# Substitutions in a minibinder against a bacterial DUF1330 protein

Target, a bacterial DUF1330 domain-containing protein: MVSFSPAAFEAFLAEDDDSAVVMLNLLRFAPDGGRERYLEYLQMAKPILARFGAKILFGGDGLPVLTTGQAQGWDAAVLVQYPRRAAFKSMVDDPEYQIAFKVGEAAIADIVLQPLRHIEGGV

Starting minibinder, 78 residues: MSEIEKLKEELIRLLERMDEYEPFYKVFKKISVDDPRFLIHLEELYKYVRQNKDADEDERKIERIARRLLELVRKRNA

Predicted starting complex, target first:
């Protein structure tokens, strides 16, 4: 199970400038019903996300990876916007969110959580 | 004290022994047995503990108490 790097998370929060942040989630589902369990997590998580002002900007199922060098691609990608970095922290510390995460972590074989800063007009 | 309240207190005591269950006992300590979220989080706990293939005896006790609470709360709400 992948977990937060405490140092990276503290640095991320220390650089909060009150602007919105987008979290890229790359997901690989556990075998034997992981995708279905993830959908259950989403039902639990959506109202919690809304309570902290988060918005799902995009969700998509992974198609076969096109590049070499990877043993496998990702089963899904989700982009979630938070109004500020502090909102993400508040959600992560919320016990109701932590319950949803515990149910959802059984669905997940692997995850990348990558904060992104919006760049108007592209990279 | 009602049977539901007694079982909730016993459930919290078991959950507190295990760091794995910290979010559950924090939520259950804050909401009453009459809170609509009580049933929701009971269902989540029951699902969570059942997923553990290597559950120990304390986790089997949590499962049994959660099942009994679900029965009682659903009957009360019917």
């Amino acid at each position: 199970m992948v977990s937060f790097s405490p140092a990276a998370f503290e640095a991320f929060l220390a650089e909060d400038d009150d602007s919105a942040v987008v979290m890229l989630n790359l997901l690989r589902f556990a075998p034997d019903g992981g995708r279905e369990r993830y959908l259950e997590y989403l039902q639990m998580a959506k109202p919690i996300l809304a309570r902290f002002g988060a918005k799902i900007l995009f969700g998509g199922d992974g198609l076969p990876v096109l590049t070499t060098g990877q043993a496998q691609g990702w089963d899904a990608a989700v982009l979630v916007q938070y109004p500020r970095r502090a909102a993400f922290k508040s959600m992560v510390d919320d016990p109701e969110y932590q319950i949803a995460f515990k149910v959802g972590e059984a669905a997940i074989a692997d995850i990348v959580l990558q904060p992104l800063r919006h760049i108007e007009g592209g990279v | 004290m009602s049977e539901i309240e007694k079982l909730k207190e016993e459930l919290i005591r078991l959950l507190e022994r295990m760091d794995e269950y910290e979010p559950f006992y924090k939520v259950f300590k804050k909401i009453s047995v009459d809170d609509p979220r009580f049933l929701i989080h009971l269902e989540e706990l029951y699902k969570y503990v059942r997923q553990n293939k290597d559950a120990d005896e304390d986790e089997r006790k949590i499962e049994r108490i959660a099942r009994r609470l679900l029965e009682l709360v659903r009957k009360r709400n019917a």

The site is a helical surface where the target's hydrophobic M44, P95 and I99 lie among its charged E40, E96 and K102. All structures and binding outcomes here are inferred by computation, not observed in experiments.

The starting binder meets this surface mainly through helix 2 (P23, F24, K26 and V27) and helix 3 (R37, H41, E44, K47 and Y48), along with loop residue E20. Each candidate is built on, and compared with, the reference, meaning the best design so far.

## 1. I40L/E44Q

I40L/E44Q ranks higher than the starting design and becomes the reference. Both positions lie in binder helix 3. Residue 40 has no consistent target contact before or after, while Q44 rests against target M44 and I99 just as the glutamate does. Binder V27 loses touch with target E96, and binder H41 with target I99. A neutral amide may suit this hydrophobic patch better than a carboxylate, which is costly to strip of water, but neither substitution is tested alone.

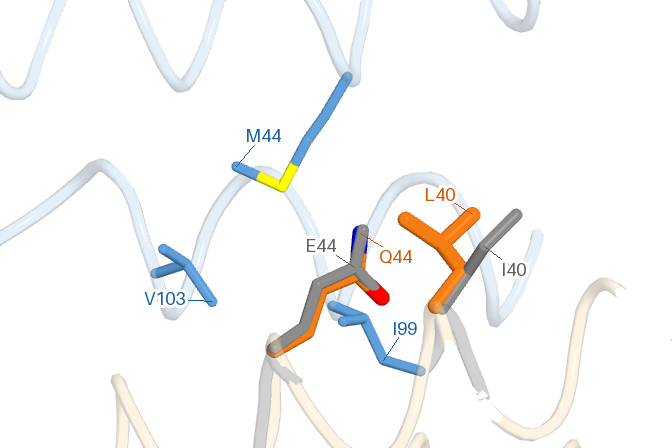
E44Q and I40L near target M44, I99 and V103, with old side chains gray, new ones orange and target residues blue. These views use one predicted model apiece and draw its polar contacts as dashes; the text follows the consensus of the predictions, so the two can differ.

## 2. K47T/Y48Q

K47T/Y48Q is predicted to weaken binding and is not kept. In helix 3 of the reference, K47 forms a salt bridge with target E40 and touches target V103, while Y48 lies against target K102 and V103. T47 makes no lasting contact, and Q48 only grazes target K102. Binder E20 and P23 also lose their hold on that lysine. The contacts lost in candidate 1 return, but apparently cannot make up for the missing charge pair and aromatic surface.

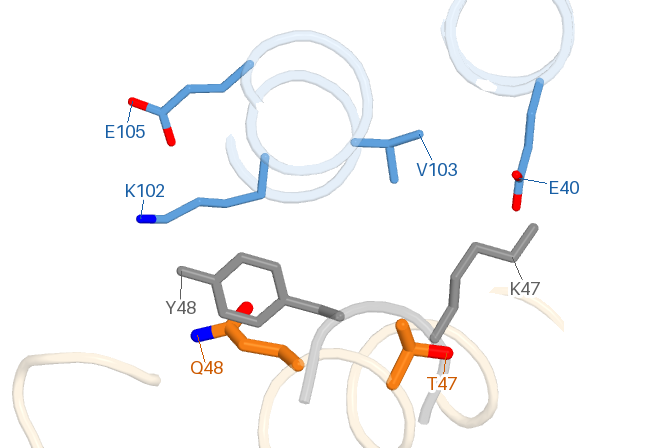
Y48Q and K47T with target E40, K102, V103 and E105.

## 3. K26M/V27R

K26M/V27R scores far below the reference, which stands. In binder helix 2, K26 leans on target P95, and V27 sits against target P95 and I99. The candidate cannot be placed reliably on the target, so its contacts are unknown. A long, charged arginine plausibly fits poorly where a compact valine meets nonpolar surface, although K26M may contribute.

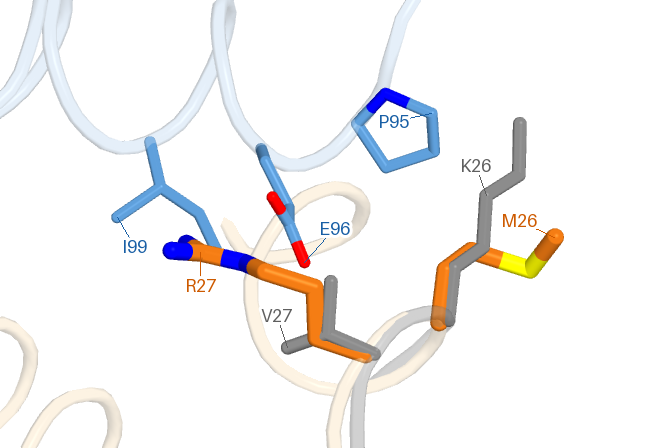
V27R and K26M laid onto the reference pose, with target P95, E96 and I99.

## 4. P23V

On its own, P23V is predicted to diminish binding sharply, so the proline stays. This helix 2 residue nestles among target P95, Q98, I99 and K102, and with valine no dependable bound arrangement emerges. Both residues are small and nonpolar, which suggests that proline's ring shape or its restraint on the backbone matters here.

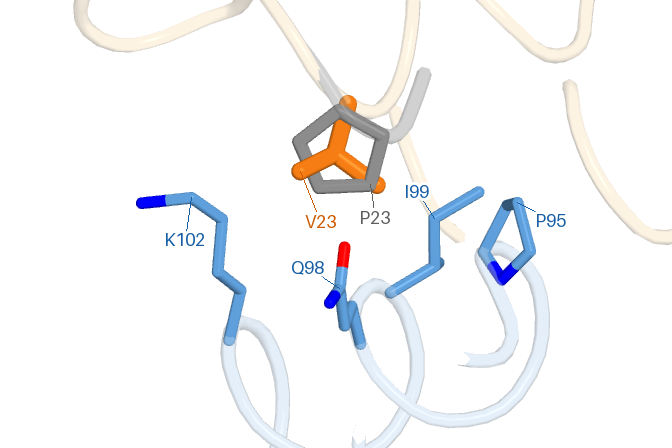
P23V beside target P95, Q98, I99 and K102.

## 5. H41L/L42I

H41L/L42I ranks much lower and is discarded. In binder helix 3, H41 lies against target E96, while L42 has no regular contact with the target. How the candidate would sit is unresolved. Losing the flat ring at position 41 may hurt, or isoleucine may disturb the binder's own packing at position 42, and the pair cannot distinguish these possibilities.

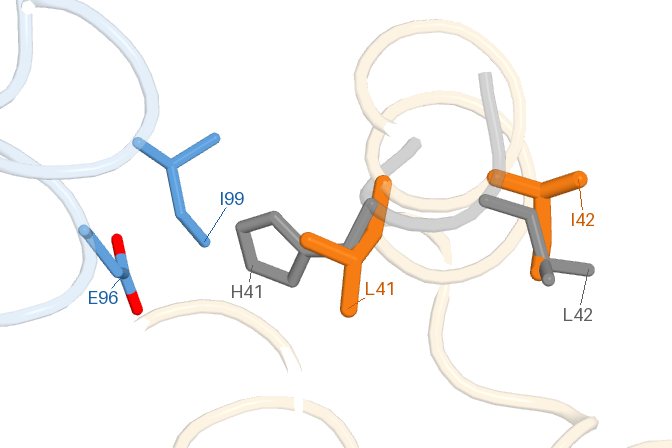
H41L and L42I with target E96 and I99.

## 6. F24Q

With F24Q, the binder is predicted to bind far more weakly, and the reference is unchanged. F24 in binder helix 2 presses against target I99, whereas the glutamine variant finds no convincing placement. Isoleucine's side chain offers no hydrogen bonding partner to an amide, so the likely cost is lost hydrophobic packing in the middle of the site.

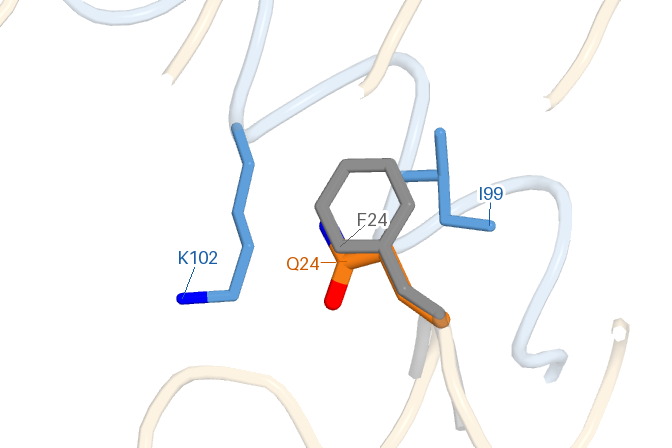
F24Q overlaid on the reference pose, with target I99 and K102.

## 7. S32D/H41F

S32D/H41F is predicted to strengthen binding, and both substitutions carry forward. Binder loop position 32 makes no persistent target contact as either residue. Where H41 meets only target E96, F41 reaches target M44, E96 and I99, and binder Q44 gains contact with target V103.

A larger nonpolar ring seems well suited to spanning this patch. That reading also fits candidate 5, whose leucine is nonpolar but has no ring. An indirect contribution from S32D remains possible.

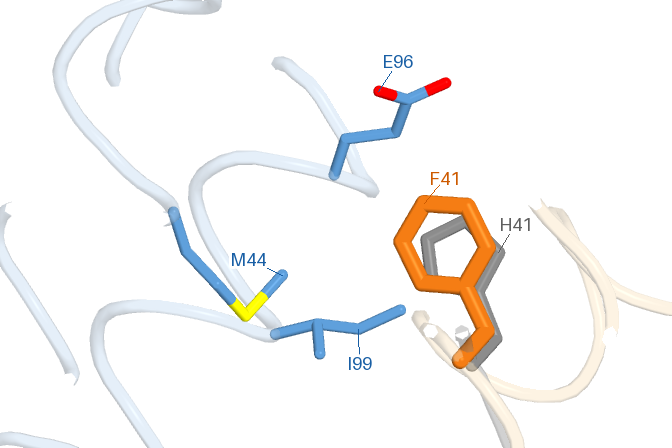
H41F with target M44, E96 and I99.

## 8. K26Y/Y48R

K26Y/Y48R scores far below the new reference and is dropped. It alters binder K26, which touches target P95, and binder Y48, which covers target K102 and V103. No trustworthy model of the complex results. Arginine would put a positive charge beside the target lysine, and tyrosine might crowd the target proline, so either substitution could be responsible.

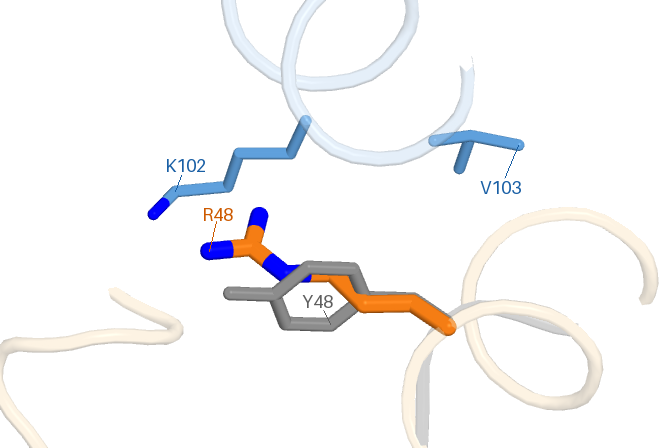
Y48R laid onto the reference pose, beside target K102 and V103.

## 9. F24I/K47F

Predicted binding is greatly diminished by F24I/K47F, and neither substitution is retained. In the reference, F24 contacts target I99, while K47 pairs with target E40 and rests on target V103. The candidate's position on the target is uncertain. Phenylalanine cannot replace the salt bridge, and isoleucine, though hydrophobic, may not fill the space of the ring at position 24. Their separate effects are unknown.

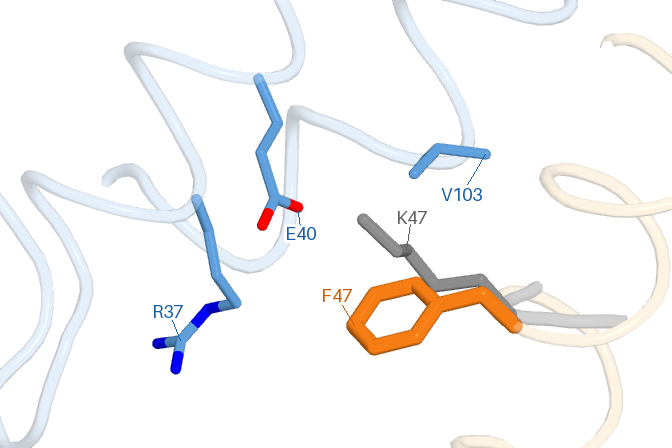
K47F superposed on the reference pose, with the target's R37, E40 and V103.

## 10. E20D/Y48H

E20D/Y48H ranks far lower, leaving the reference in place. Both original binder residues engage target K102, E20 through a backbone hydrogen bond and Y48 through packing that extends to target V103. The candidate has no well-defined binding mode. Aspartate keeps the charge and histidine keeps a ring, but both are shorter, and one or both may upset the fit around the target lysine.

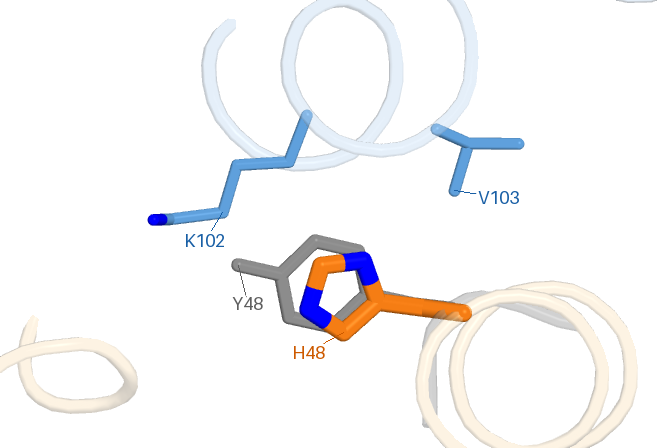
Y48H placed on the reference pose, with target K102 and V103.

## 11. L15F

L15F is predicted to boost binding and joins the reference. Position 15 lies in binder helix 1, and neither residue there is in steady contact with the target. Elsewhere, binder L40 now touches target M44, and binder Y48 loses contact with target V103. The larger side chain may adjust how the binder's helices sit together, but the contacts do not clearly explain the gain.

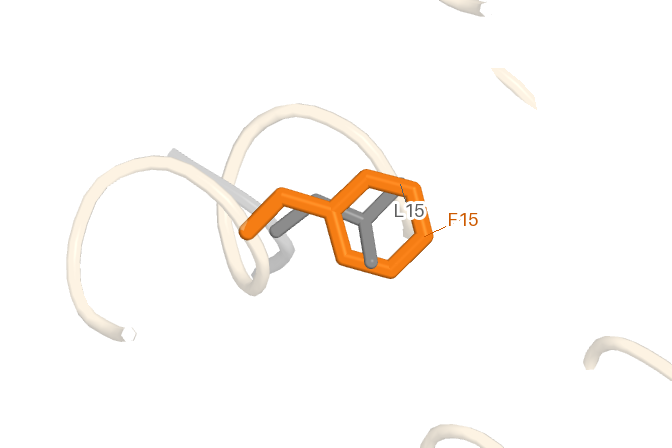
L15F, with no target residue close enough to be drawn.

## 12. K6R/L42V

The K6R/L42V candidate is predicted to bind more tightly and becomes the reference. Position 6 in binder helix 1 and position 42 in helix 3 make no sustained target contact before or after. The interface offers no explanation, and any effect on the binder's own fold cannot be assigned to either substitution.

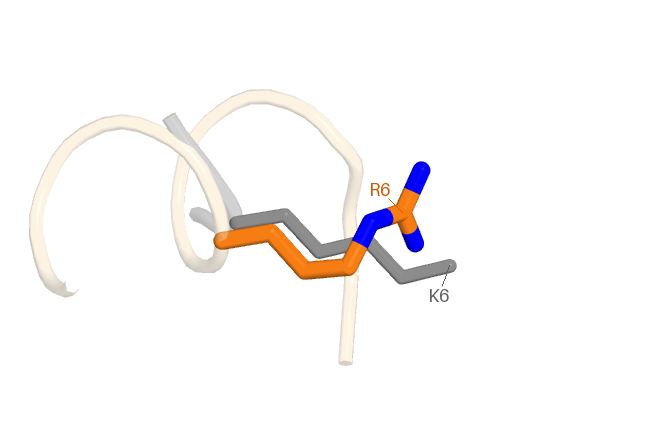
K6R, with no target residue near enough to show.

## 13. Y48E

Y48E is predicted to weaken binding severely, so the tyrosine remains. In the current reference, Y48 both lies along target K102 and hydrogen bonds to it. Glutamate might seem a natural partner for lysine, yet the candidate settles into no reliable complex. Together with the paired substitutions to glutamine, arginine and histidine, this suggests that tyrosine's broad ring and hydroxyl matter more here than an opposite charge.

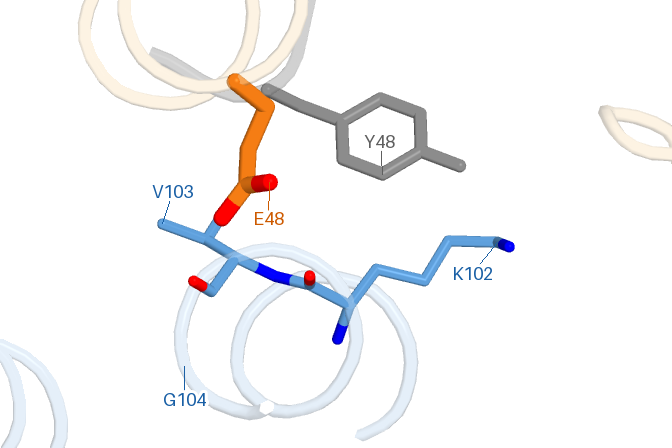
Y48E laid onto the reference pose, with target K102, V103 and G104.

## 14. P23V

P23V, now made on the updated reference, again ranks much lower and is set aside. This time the contacts can be compared. P23 touches target P95, Q98 and K102, whereas V23 touches target Q98 and I99. Binder E20 loses its backbone hydrogen bond to target K102, and binder K26 and V27 lose contact with target P95 and E96, respectively.

Valine appears to change the seating of helix 2 and the preceding loop. A new hydrogen bond from binder Q51 to the backbone of target V103 does not compensate.

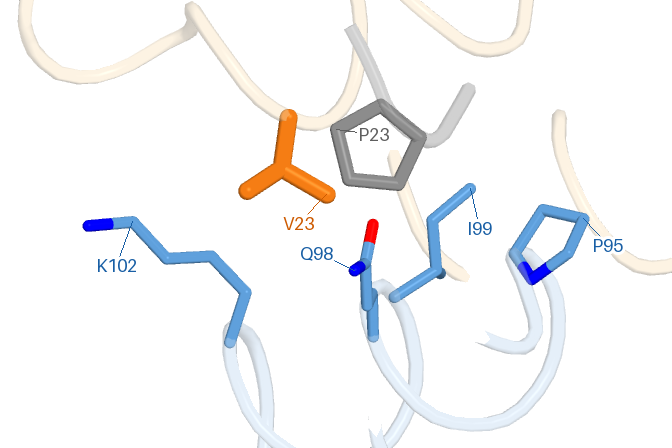
P23V among target P95, Q98, I99 and K102.

## 15. P23V/L40I

P23V/L40I scores far below the reference and is not carried forward. Binder position 40, returned to its starting isoleucine, still contacts target M44. V23 again trades target P95 and K102 for I99, with the same gains and losses elsewhere as in candidate 14. Since P23V alone produces a large drop, it is the probable cause, and L40I provides no rescue.

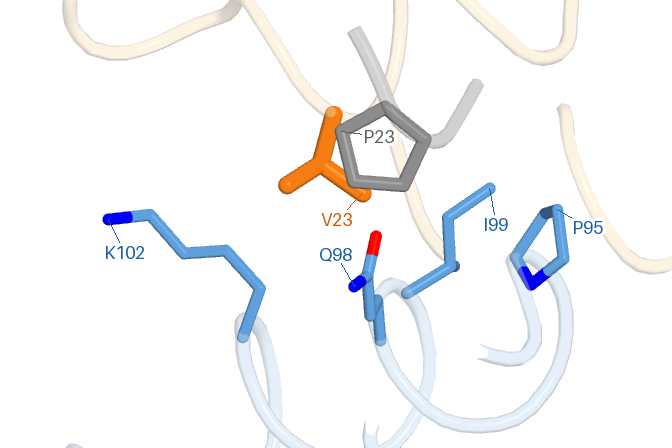
P23V in the paired candidate, with target P95, Q98, I99 and K102.

## 16. R37K/Q44P

Much weaker binding is predicted for R37K/Q44P, and the reference holds. In binder helix 3, K37 preserves the arginine's salt bridge with target E96. P44 still meets target M44 and I99 but no longer reaches target V103. Binder L40 and F41 lose target M44, and binder K47 loses target V103.

Proline in mid-helix removes a backbone hydrogen bond and can introduce a bend, which would account for losses along this face. A cost from R37K is not excluded.

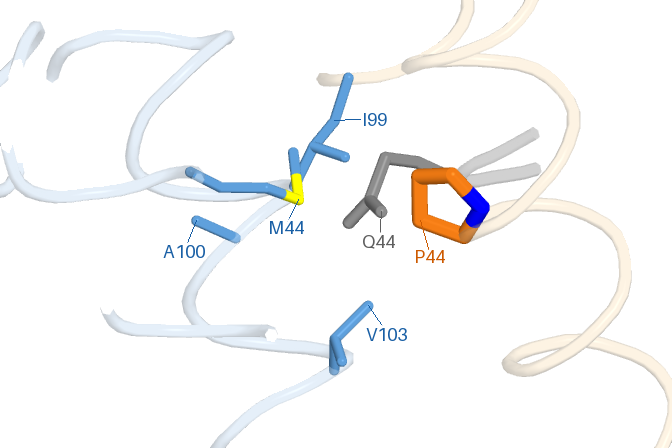
Q44P with target M44, I99, A100 and V103.

## 17. K47E

K47E ranks far lower and is rejected. E47 still touches target V103, but the salt bridge with target E40 is gone. Binder F41 loses target M44 and binder Q44 loses target V103, while binder Q51 gains a hydrogen bond to the backbone of that valine. Reversing the charge probably turns attraction to target E40 into repulsion and loosens the neighboring helix 3 contacts.

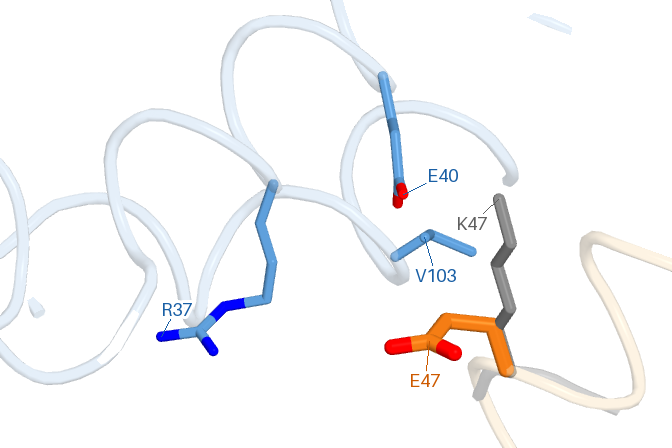
K47E near the target's R37, E40 and V103.

## 18. K47E/L70V

K47E/L70V is predicted to diminish binding greatly and is not adopted. It again removes the lysine that pairs with target E40 and touches target V103, while L70 in binder helix 4 has no consistent target contact. This candidate cannot be positioned with confidence. The charge reversal could explain the drop, given candidate 17, and the role of L70V is unclear.

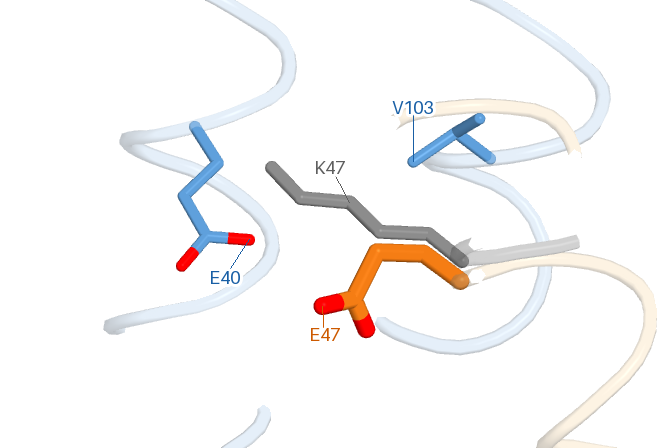
K47E with target E40 and V103.

## The final design

The best design is candidate 12, which carries K6R/L15F/S32D/I40L/H41F/L42V/E44Q. It ranks far higher than the starting binder, and its interface is predicted with confidence.

Final sequence: MSEIERLKEELIRLFERMDEYEPFYKVFKKIDVDDPRFLLFVEQLYKYVRQNKDADEDERKIERIARRLLELVRKRNA

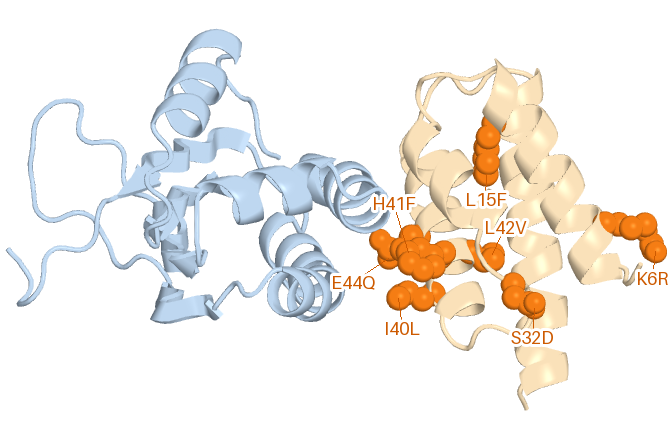
The final complex, with the target pale blue, the binder pale orange and side chains that differ from the start shown as orange spheres.

## What this target wants from a binder

The predictions favor uncharged, largely hydrophobic cover over target M44, P95 and I99. Binder F24 and F41 supply aromatic rings, V27 and L40 add aliphatic surface, and Q44 offers a neutral side chain. Of these, only F24 is probed by a single substitution, so the other preferences are less certain. Proline is consistently preferred to valine at binder position 23, apparently helping to seat helix 2 and keep K26 against target P95.

Around this patch, the favored designs give each target charge a specific partner. Binder R37 pairs with target E96, and binder K47 with target E40. Target K102 is held by the binder's Y48, through packing and a hydrogen bond, and by its E20, through a backbone hydrogen bond and a salt bridge. Substitutions away from the interface, such as L15F and K6R/L42V, can also improve predicted binding, for reasons the contacts leave open.

The clearest things to avoid in the binder are valine at 23, glutamine at 24, and glutamate at 47 or 48. Paired substitutions also argue, more tentatively, against arginine at 27, proline within helix 3, and the other replacements tried for K47 and Y48.